Side-chain replacements in a nanobody against a bacterial glutaredoxin

The most distinctive residue of this site was a proline, the one in the Cys-Pro-Tyr-Cys redox motif of the target, a bacterial glutaredoxin. The binder was a nanobody (VHH). All structures and effects described here came from computational prediction, not measurement, and may not reflect real binding.

Target sequence: MGTQKSKQENNIKIDIYTTSSCPYCDRAKMLLKNKKAPFNELNAEDVDIRGEMVQRSGGKKSVPQIFINDEHIGGCDDLYALDREGKLDQKLGLN

Starting binder: QVQLVESGGGLVQAGGSLRLSCAASGSTSGIEFMGWYRQAPGKQRELVAAIDSYGDTNYGDFVKGRFTISRGNAKNTVYLQMNSLSVEDTAVYYCAALEELEDGGLAEYWGQGTQVTVSS

Folding the sequences together gives this model.
Amino acid sequence: MGTQKSKQENNIKIDIYTTSSCPYCDRAKMLLKNKKAPFNELNAEDVDIRGEMVQRSGGKKSVPQIFINDEHIGGCDDLYALDREGKLDQKLGLN
Amino acid sequence: QVQLVESGGGLVQAGGSLRLSCAASGSTSGIEFMGWYRQAPGKQRELVAAIDSYGDTNYGDFVKGRFTISRGNAKNTVYLQMNSLSVEDTAVYYCAALEELEDGGLAEYWGQGTQVTVSS
């Protein structure tokens, strides 16, 4: 009977666009941290990063914007809705 | 509708302590997140501490264990205990809250701020 492996084999890429004064961003990050899901934080106060966020999200101008494996999840409320529906763990490779 | 009122700000010597309070009033049953933010002159407003409805907390990196956010019993009040204050902590401190709406969206509220001044 073989031993199955480590969770490090699930290399999930999470990008979150944020600003420094953003309760929605901070609430979204708390959910990801509770899931033990490391994420890349992209500072949308920078005009080039903000432009990238808008292009990548198909026009969304507000923070946060969250991407899991380059799939646009949406903002804070979209992330929490996905979790309430029981679908976030699956996207994070935790289930 | 939620209204937030901060209190407890003032002048304190470096090394001292101060306790801020934020009282939420109005339709407060849907509040799922409360936090403290601060803005020093010429700087961006930044997270100090946040607490959610489950009691999980998060702190800005600069806090380094000196501050503690807590929630009052049965009330929609949060506190910020600030210890080991230094001049760099001088700022206006704002309370913020997020209310979960029935459609699953969030509404954001801010208080008017309370001044904290740390003298050397």

Numbering runs sequentially along each chain, not by an antibody scheme. At the start, target Pro23 was surrounded by binder Phe33, Tyr37, Leu98, Glu108 and Trp110. CDR3 covered target Tyr24, while CDR2 lay along the helix carrying target Met30 and Asn34. Each variant was built on and compared with the best design so far, called the reference.

Once Tyr54→Arg was introduced in CDR2, the predicted interaction strengthened. The tyrosine had no consistent partner, whereas the arginine just reached target Asn34. A long, flexible hydrogen-bond donor may suit that polar edge, although so light a contact explained little. This variant became the reference.

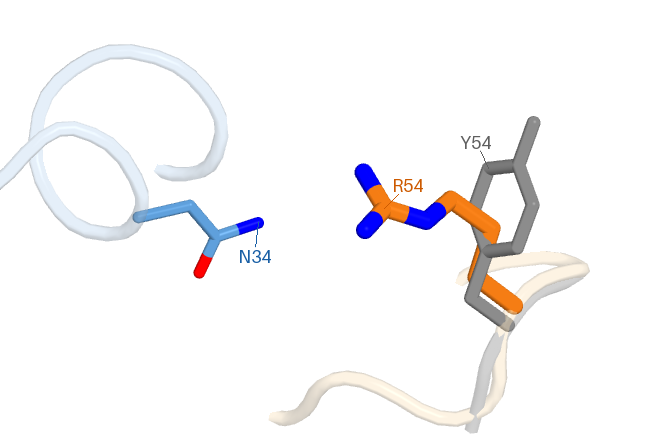
Tyr54→Arg beside target Asn34, with the old side chain gray, the new one orange and target residues blue. Only one of the repeated predictions is pictured each time, with dashes for its possible hydrogen bonds; the text goes by what most predictions agree on, which may be fewer bonds.

The Gly104→Val variant, in CDR3, was predicted to associate about as readily as the reference. Glycine had grazed target Asp77, and valine made no lasting contact, so its added hydrophobic surface apparently went unused. Gly104 stayed.

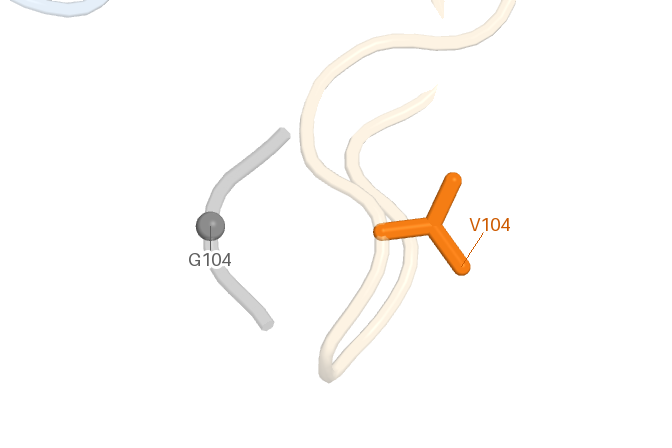
Gly104→Val, with the old binder laid onto the new pose and no target residue near enough to draw.

In modelled binding, the CDR2 variant Ile51→Phe underperformed the reference and was dropped. Both side chains only brushed target Met30. Elsewhere, binder Gln44 and Asn58 gained packing on target Ser20 and Met30 respectively, and binder Tyr37 left target Ser21. The ring may have disturbed the nanobody's own packing, but the contacts gave no clear cause.

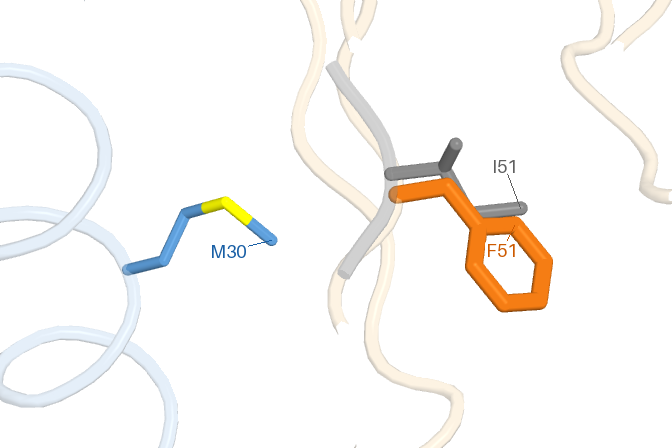
Ile51→Phe near target Met30.

Leu106→Lys in CDR3 was predicted to roughly preserve affinity. Lysine still lay against target Tyr24 and Asp77 and added a salt bridge to the latter, but the backbone hydrogen bond to Tyr24 disappeared. Binder Glu108 also came off that ring, among other shifts. Gains and losses plausibly cancelled, and Leu106 was retained.

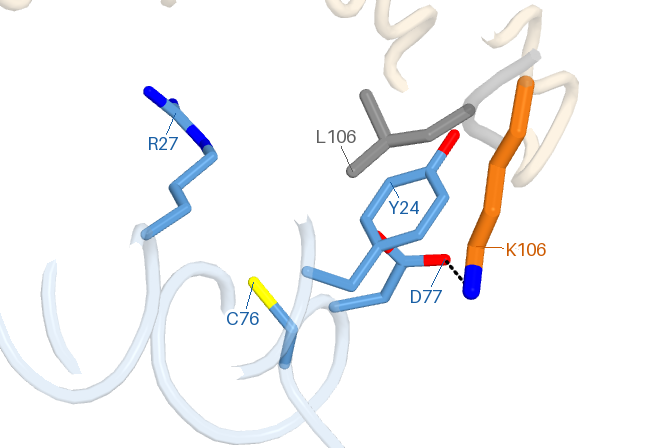
Leu106→Lys among target Tyr24, Arg27, Cys76 and Asp77.

Given Phe33→Ile in CDR1, computed binding dropped. In the reference, the ring spanned target Pro23, Asp26 and Arg27. Isoleucine kept Arg27 and picked up target Met30 but lost Pro23 and Asp26, suggesting that a smaller, branched side chain could not cover the same surface. Phe33 stayed.

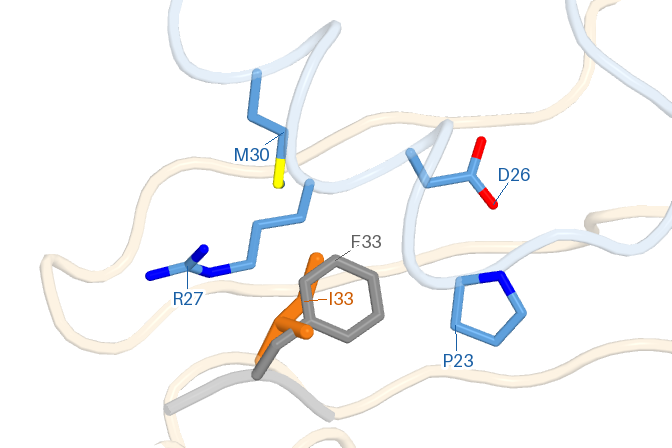
Phe33→Ile with target Pro23, Asp26, Arg27 and Met30.

When Leu98→Tyr was applied in CDR3, predicted binding went down sharply. Leucine had nestled against target Pro23, Tyr24 and Arg27, while the variant could not be placed reliably on the target. A long, rigid ring was probably too much for that space, and the replacement was discarded.

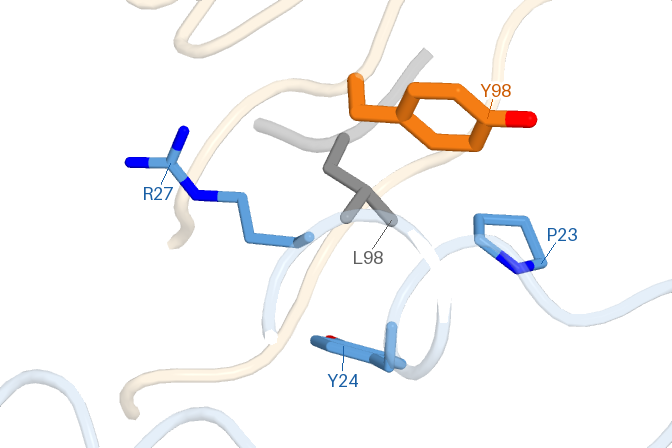
Leu98→Tyr with target Pro23, Tyr24 and Arg27.

With Ala96→Tyr introduced at the base of CDR3, the modelled interaction persisted largely unaltered. Alanine had scarcely reached target Pro23, whereas tyrosine rested on it and hydrogen-bonded to target Asp26. However, binder Phe33 and Tyr37 lost their own packing on Pro23 as the interface rearranged. The new ring seemed to take over its neighbours' job, and Ala96 was kept.

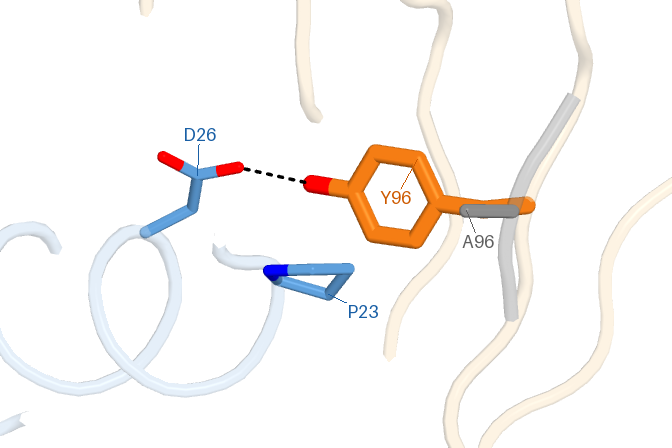
Ala96→Tyr beside target Pro23 and Asp26.

The Phe33→Glu variant was expected to associate far less readily than the reference and was set aside. Phenylalanine had covered target Pro23, Asp26 and Arg27, but glutamate yielded no dependable binding arrangement. Although Arg27 offered an opposite charge, losing the ring and placing a carboxylate near Asp26 probably cost much more.

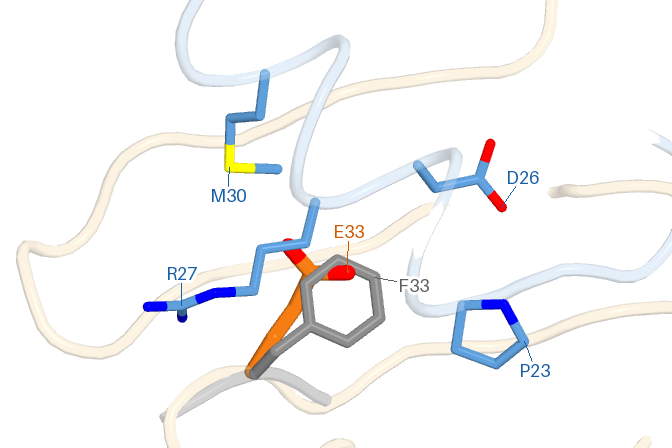
The Phe33→Glu variant laid onto the earlier design's pose, with target Pro23, Asp26, Arg27 and Met30.

Predicted binding of the Leu98→Met variant fell far short of the reference. Methionine touched target Pro23, Tyr24 and Arg27 just as leucine had, while binder Gln44 gained a hydrogen bond to target Ser20 and binder Tyr37 left target Ser21. These shifts did not explain so large a loss. Together with the tyrosine result, it suggested a need for leucine's compact, branched shape, and Leu98 stayed.

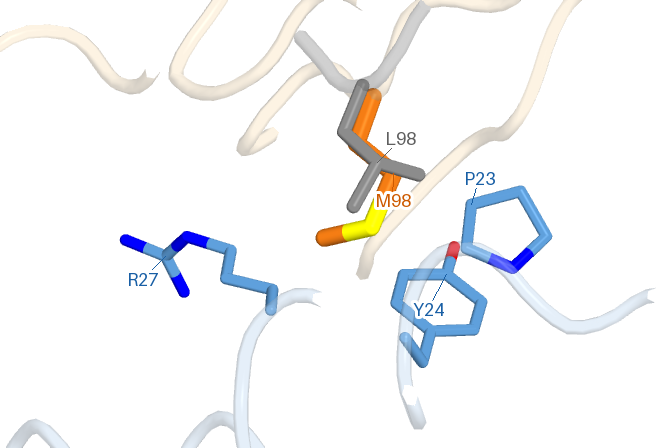
Leu98→Met with target Pro23, Tyr24 and Arg27.

Compared with the reference, Thr57→Met in CDR2 was predicted to leave affinity about the same. Either residue only skimmed target Met30, so the longer, more hydrophobic chain found nothing new to cover. It was not carried forward.

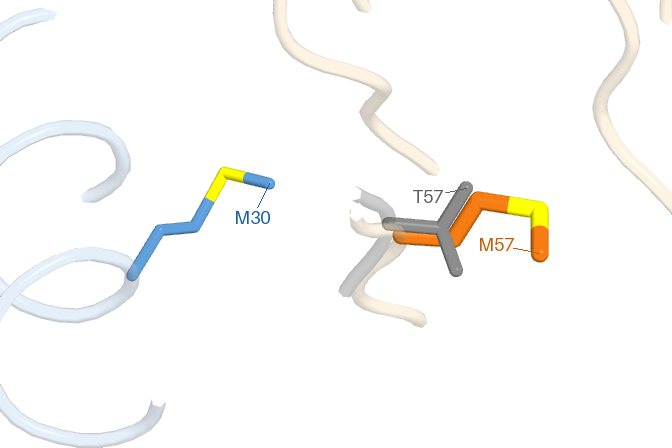
Thr57→Met near target Met30.

Modelled binding stayed about level with Glu108→Gln in CDR3. Glutamine kept the packing against target Pro23 and Tyr24 and added a backbone hydrogen bond to Tyr24. The negative charge therefore seemed dispensable when the shape was conserved. The reference kept Glu108.

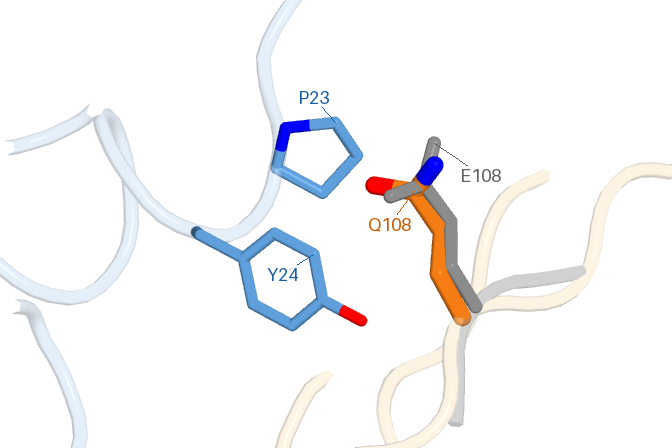
Glu108→Gln beside target Pro23 and Tyr24.

When Phe33→Trp was applied, expected binding stayed essentially flat. Tryptophan retained target Pro23, Asp26 and Arg27 and extended to Met30, while binder Tyr37 lost its packing on target Ser21. A larger, mostly nonpolar ring was apparently tolerated without benefit, so Phe33 remained.

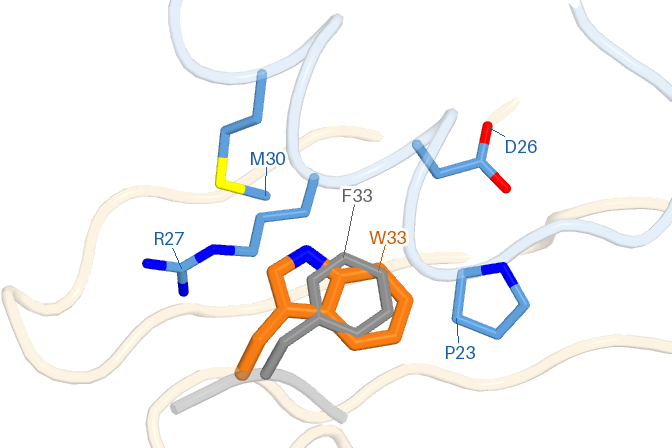
Phe33→Trp with target Pro23, Asp26, Arg27 and Met30.

Once Phe33→Tyr was introduced, the computed interaction weakened. Tyrosine reached the same target residues as tryptophan, and binder Tyr37 again left target Ser21, but this time binder Arg45 also lost its backbone hydrogen bond to target Ser20. The hydroxyl may have been awkward to accommodate and shifted the binder. An aromatic ring alone did not seem sufficient, and the reference stood.

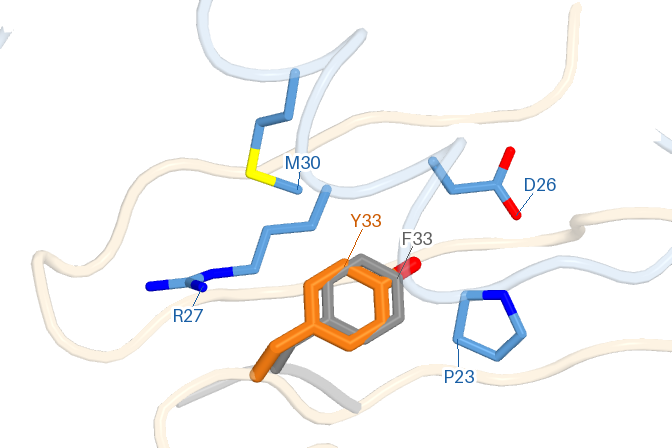
Phe33→Tyr with target Pro23, Asp26, Arg27 and Met30.

The Thr57→Gln variant was predicted to associate about as readily as the reference. Like threonine and methionine, glutamine made only glancing contact with target Met30, suggesting that this side chain mattered little to the interface. Thr57 stayed.

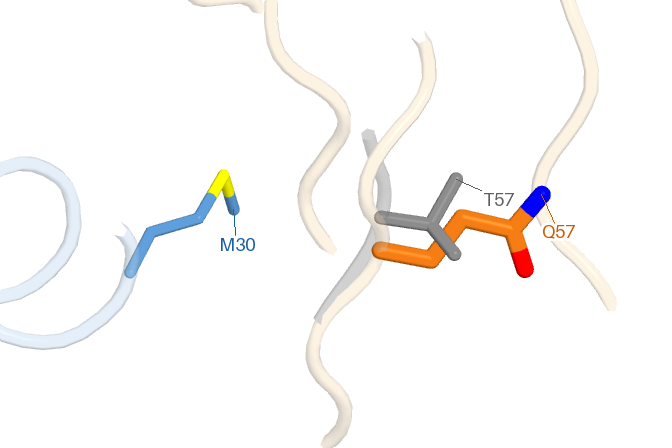
Thr57→Gln near target Met30.

In predicted binding, the Glu108→Arg variant underperformed the reference by a wide margin and was rejected. Glutamate had lain against target Pro23 and Tyr24, while arginine gave no trustworthy model of the complex. Since neutral glutamine was tolerated, arginine's bulk or positive charge was a likelier cause than loss of the acid.

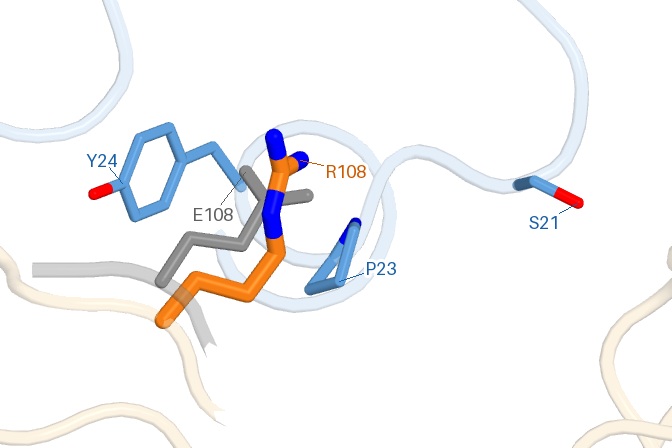
Glu108→Arg with target Ser21, Pro23 and Tyr24.

Asn58→Leu in CDR2 was predicted to enhance affinity over the reference. Asparagine had hydrogen-bonded to and leaned on target Lys33. Leucine gave up that bond but packed across target Asp26, Met30 and Lys33, on successive turns of the helix. Covering the methionine and the carbon portions of its charged neighbours was probably worth more than a surface hydrogen bond. This variant, carrying Arg54 and Leu58, became the reference.

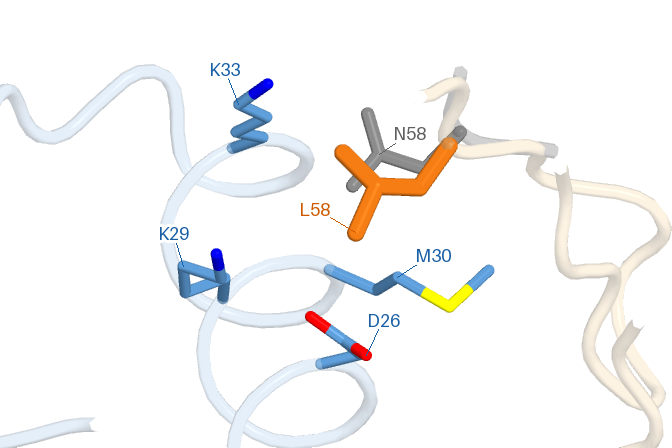
Asn58→Leu with target Asp26, Lys29, Met30 and Lys33.

Given Glu32→Asp in CDR1, computed binding held roughly level. A backbone hydrogen bond to target Arg27 gave way to a salt bridge, and binder Tyr37 and Gln44 gained packing on target Asp26 and Glu45 respectively. Surface salt bridges compete with water, which may be why the exchange brought no clear gain. Glu32 was kept.

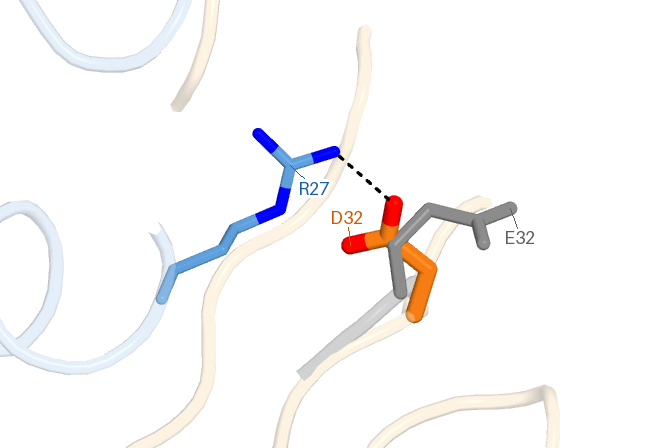
Glu32→Asp beside target Arg27.

When Glu100→Pro was applied in CDR3, predicted binding went down. Glutamate had formed a salt bridge with target Arg84, and proline found no stable partner. Binder Glu108 also left target Tyr24, while binder Glu32 traded its backbone bond to target Arg27 for a salt bridge. The lost charge pair, proline's constraint on the loop, or both could have been responsible. Glu100 stayed.

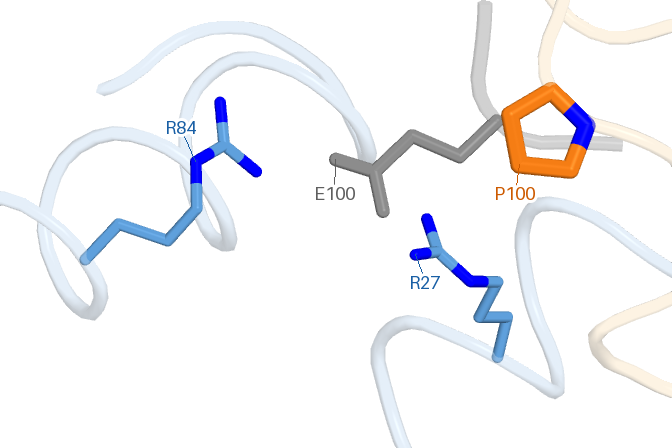
Glu100→Pro with target Arg27 and Arg84.

After Leu58→Ile was introduced, the modelled interaction was about unchanged. Isoleucine kept target Met30 and Lys33 and exchanged Asp26 for Lys29, while binder Tyr37 and Asp56 gained packing on target Asp26 and Met30 respectively. Either branched hydrophobic residue seemed to suit this helix face, and Leu58 remained.

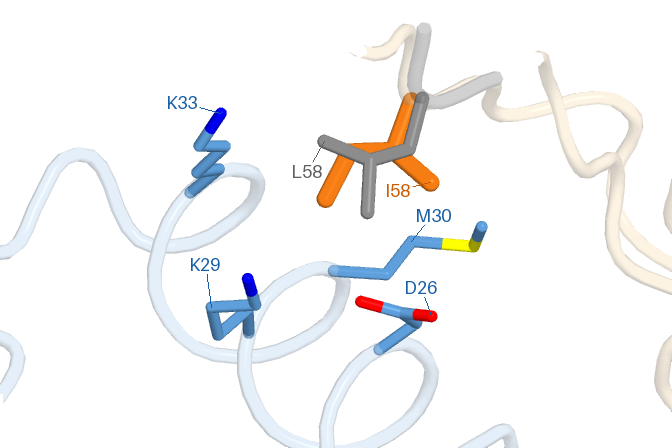
Leu58→Ile with target Asp26, Lys29, Met30 and Lys33.

The best design overall carried Tyr54→Arg and Asn58→Leu. It was predicted to bind far better than the start, with a confidently modelled interface in which binder Arg54 hydrogen-bonded to target Asn34.

Final binder: QVQLVESGGGLVQAGGSLRLSCAASGSTSGIEFMGWYRQAPGKQRELVAAIDSRGDTLYGDFVKGRFTISRGNAKNTVYLQMNSLSVEDTAVYYCAALEELEDGGLAEYWGQGTQVTVSS

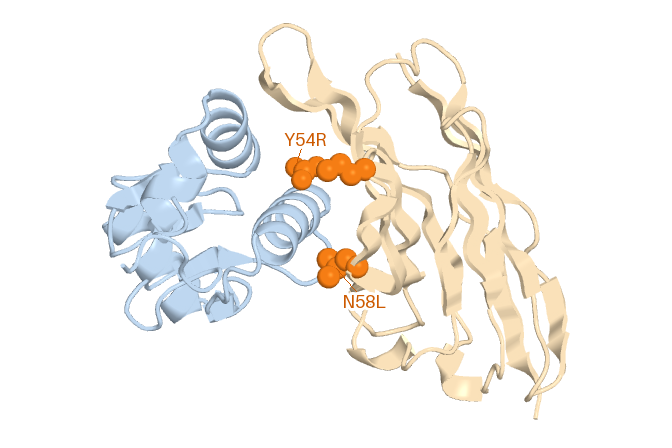
The whole final complex, with the target pale blue, the binder pale orange and the side chains from Tyr54→Arg and Asn58→Leu as orange spheres.

For this target, the predictions favored closely fitted nonpolar cover over Pro23, Tyr24 and the helix face running through Asp26, Arg27 and Met30. On the binder, that meant leucine at 98, phenylalanine or tryptophan at 33, and leucine or isoleucine at 58. Around that core they favored arginine at binder position 54 near target Asn34, glutamate at 100 opposite target Arg84, and glutamate or glutamine at 108. The binder's framework residues Tyr37, Gln44, Arg45, Leu47 and Trp110 also formed part of the interface, though they were never varied.

The predictions weighed most heavily against tyrosine or methionine at binder position 98, glutamate at 33 and arginine at 108, and also against isoleucine or tyrosine at 33, phenylalanine at 51 and proline at 100. The replacements tried at 32, 57, 96, 104 and 106 made little difference, even where they added a salt bridge or hydrogen bond. Overall, they favored preserving the fit around the target's proline while extending CDR2's contact along the helix.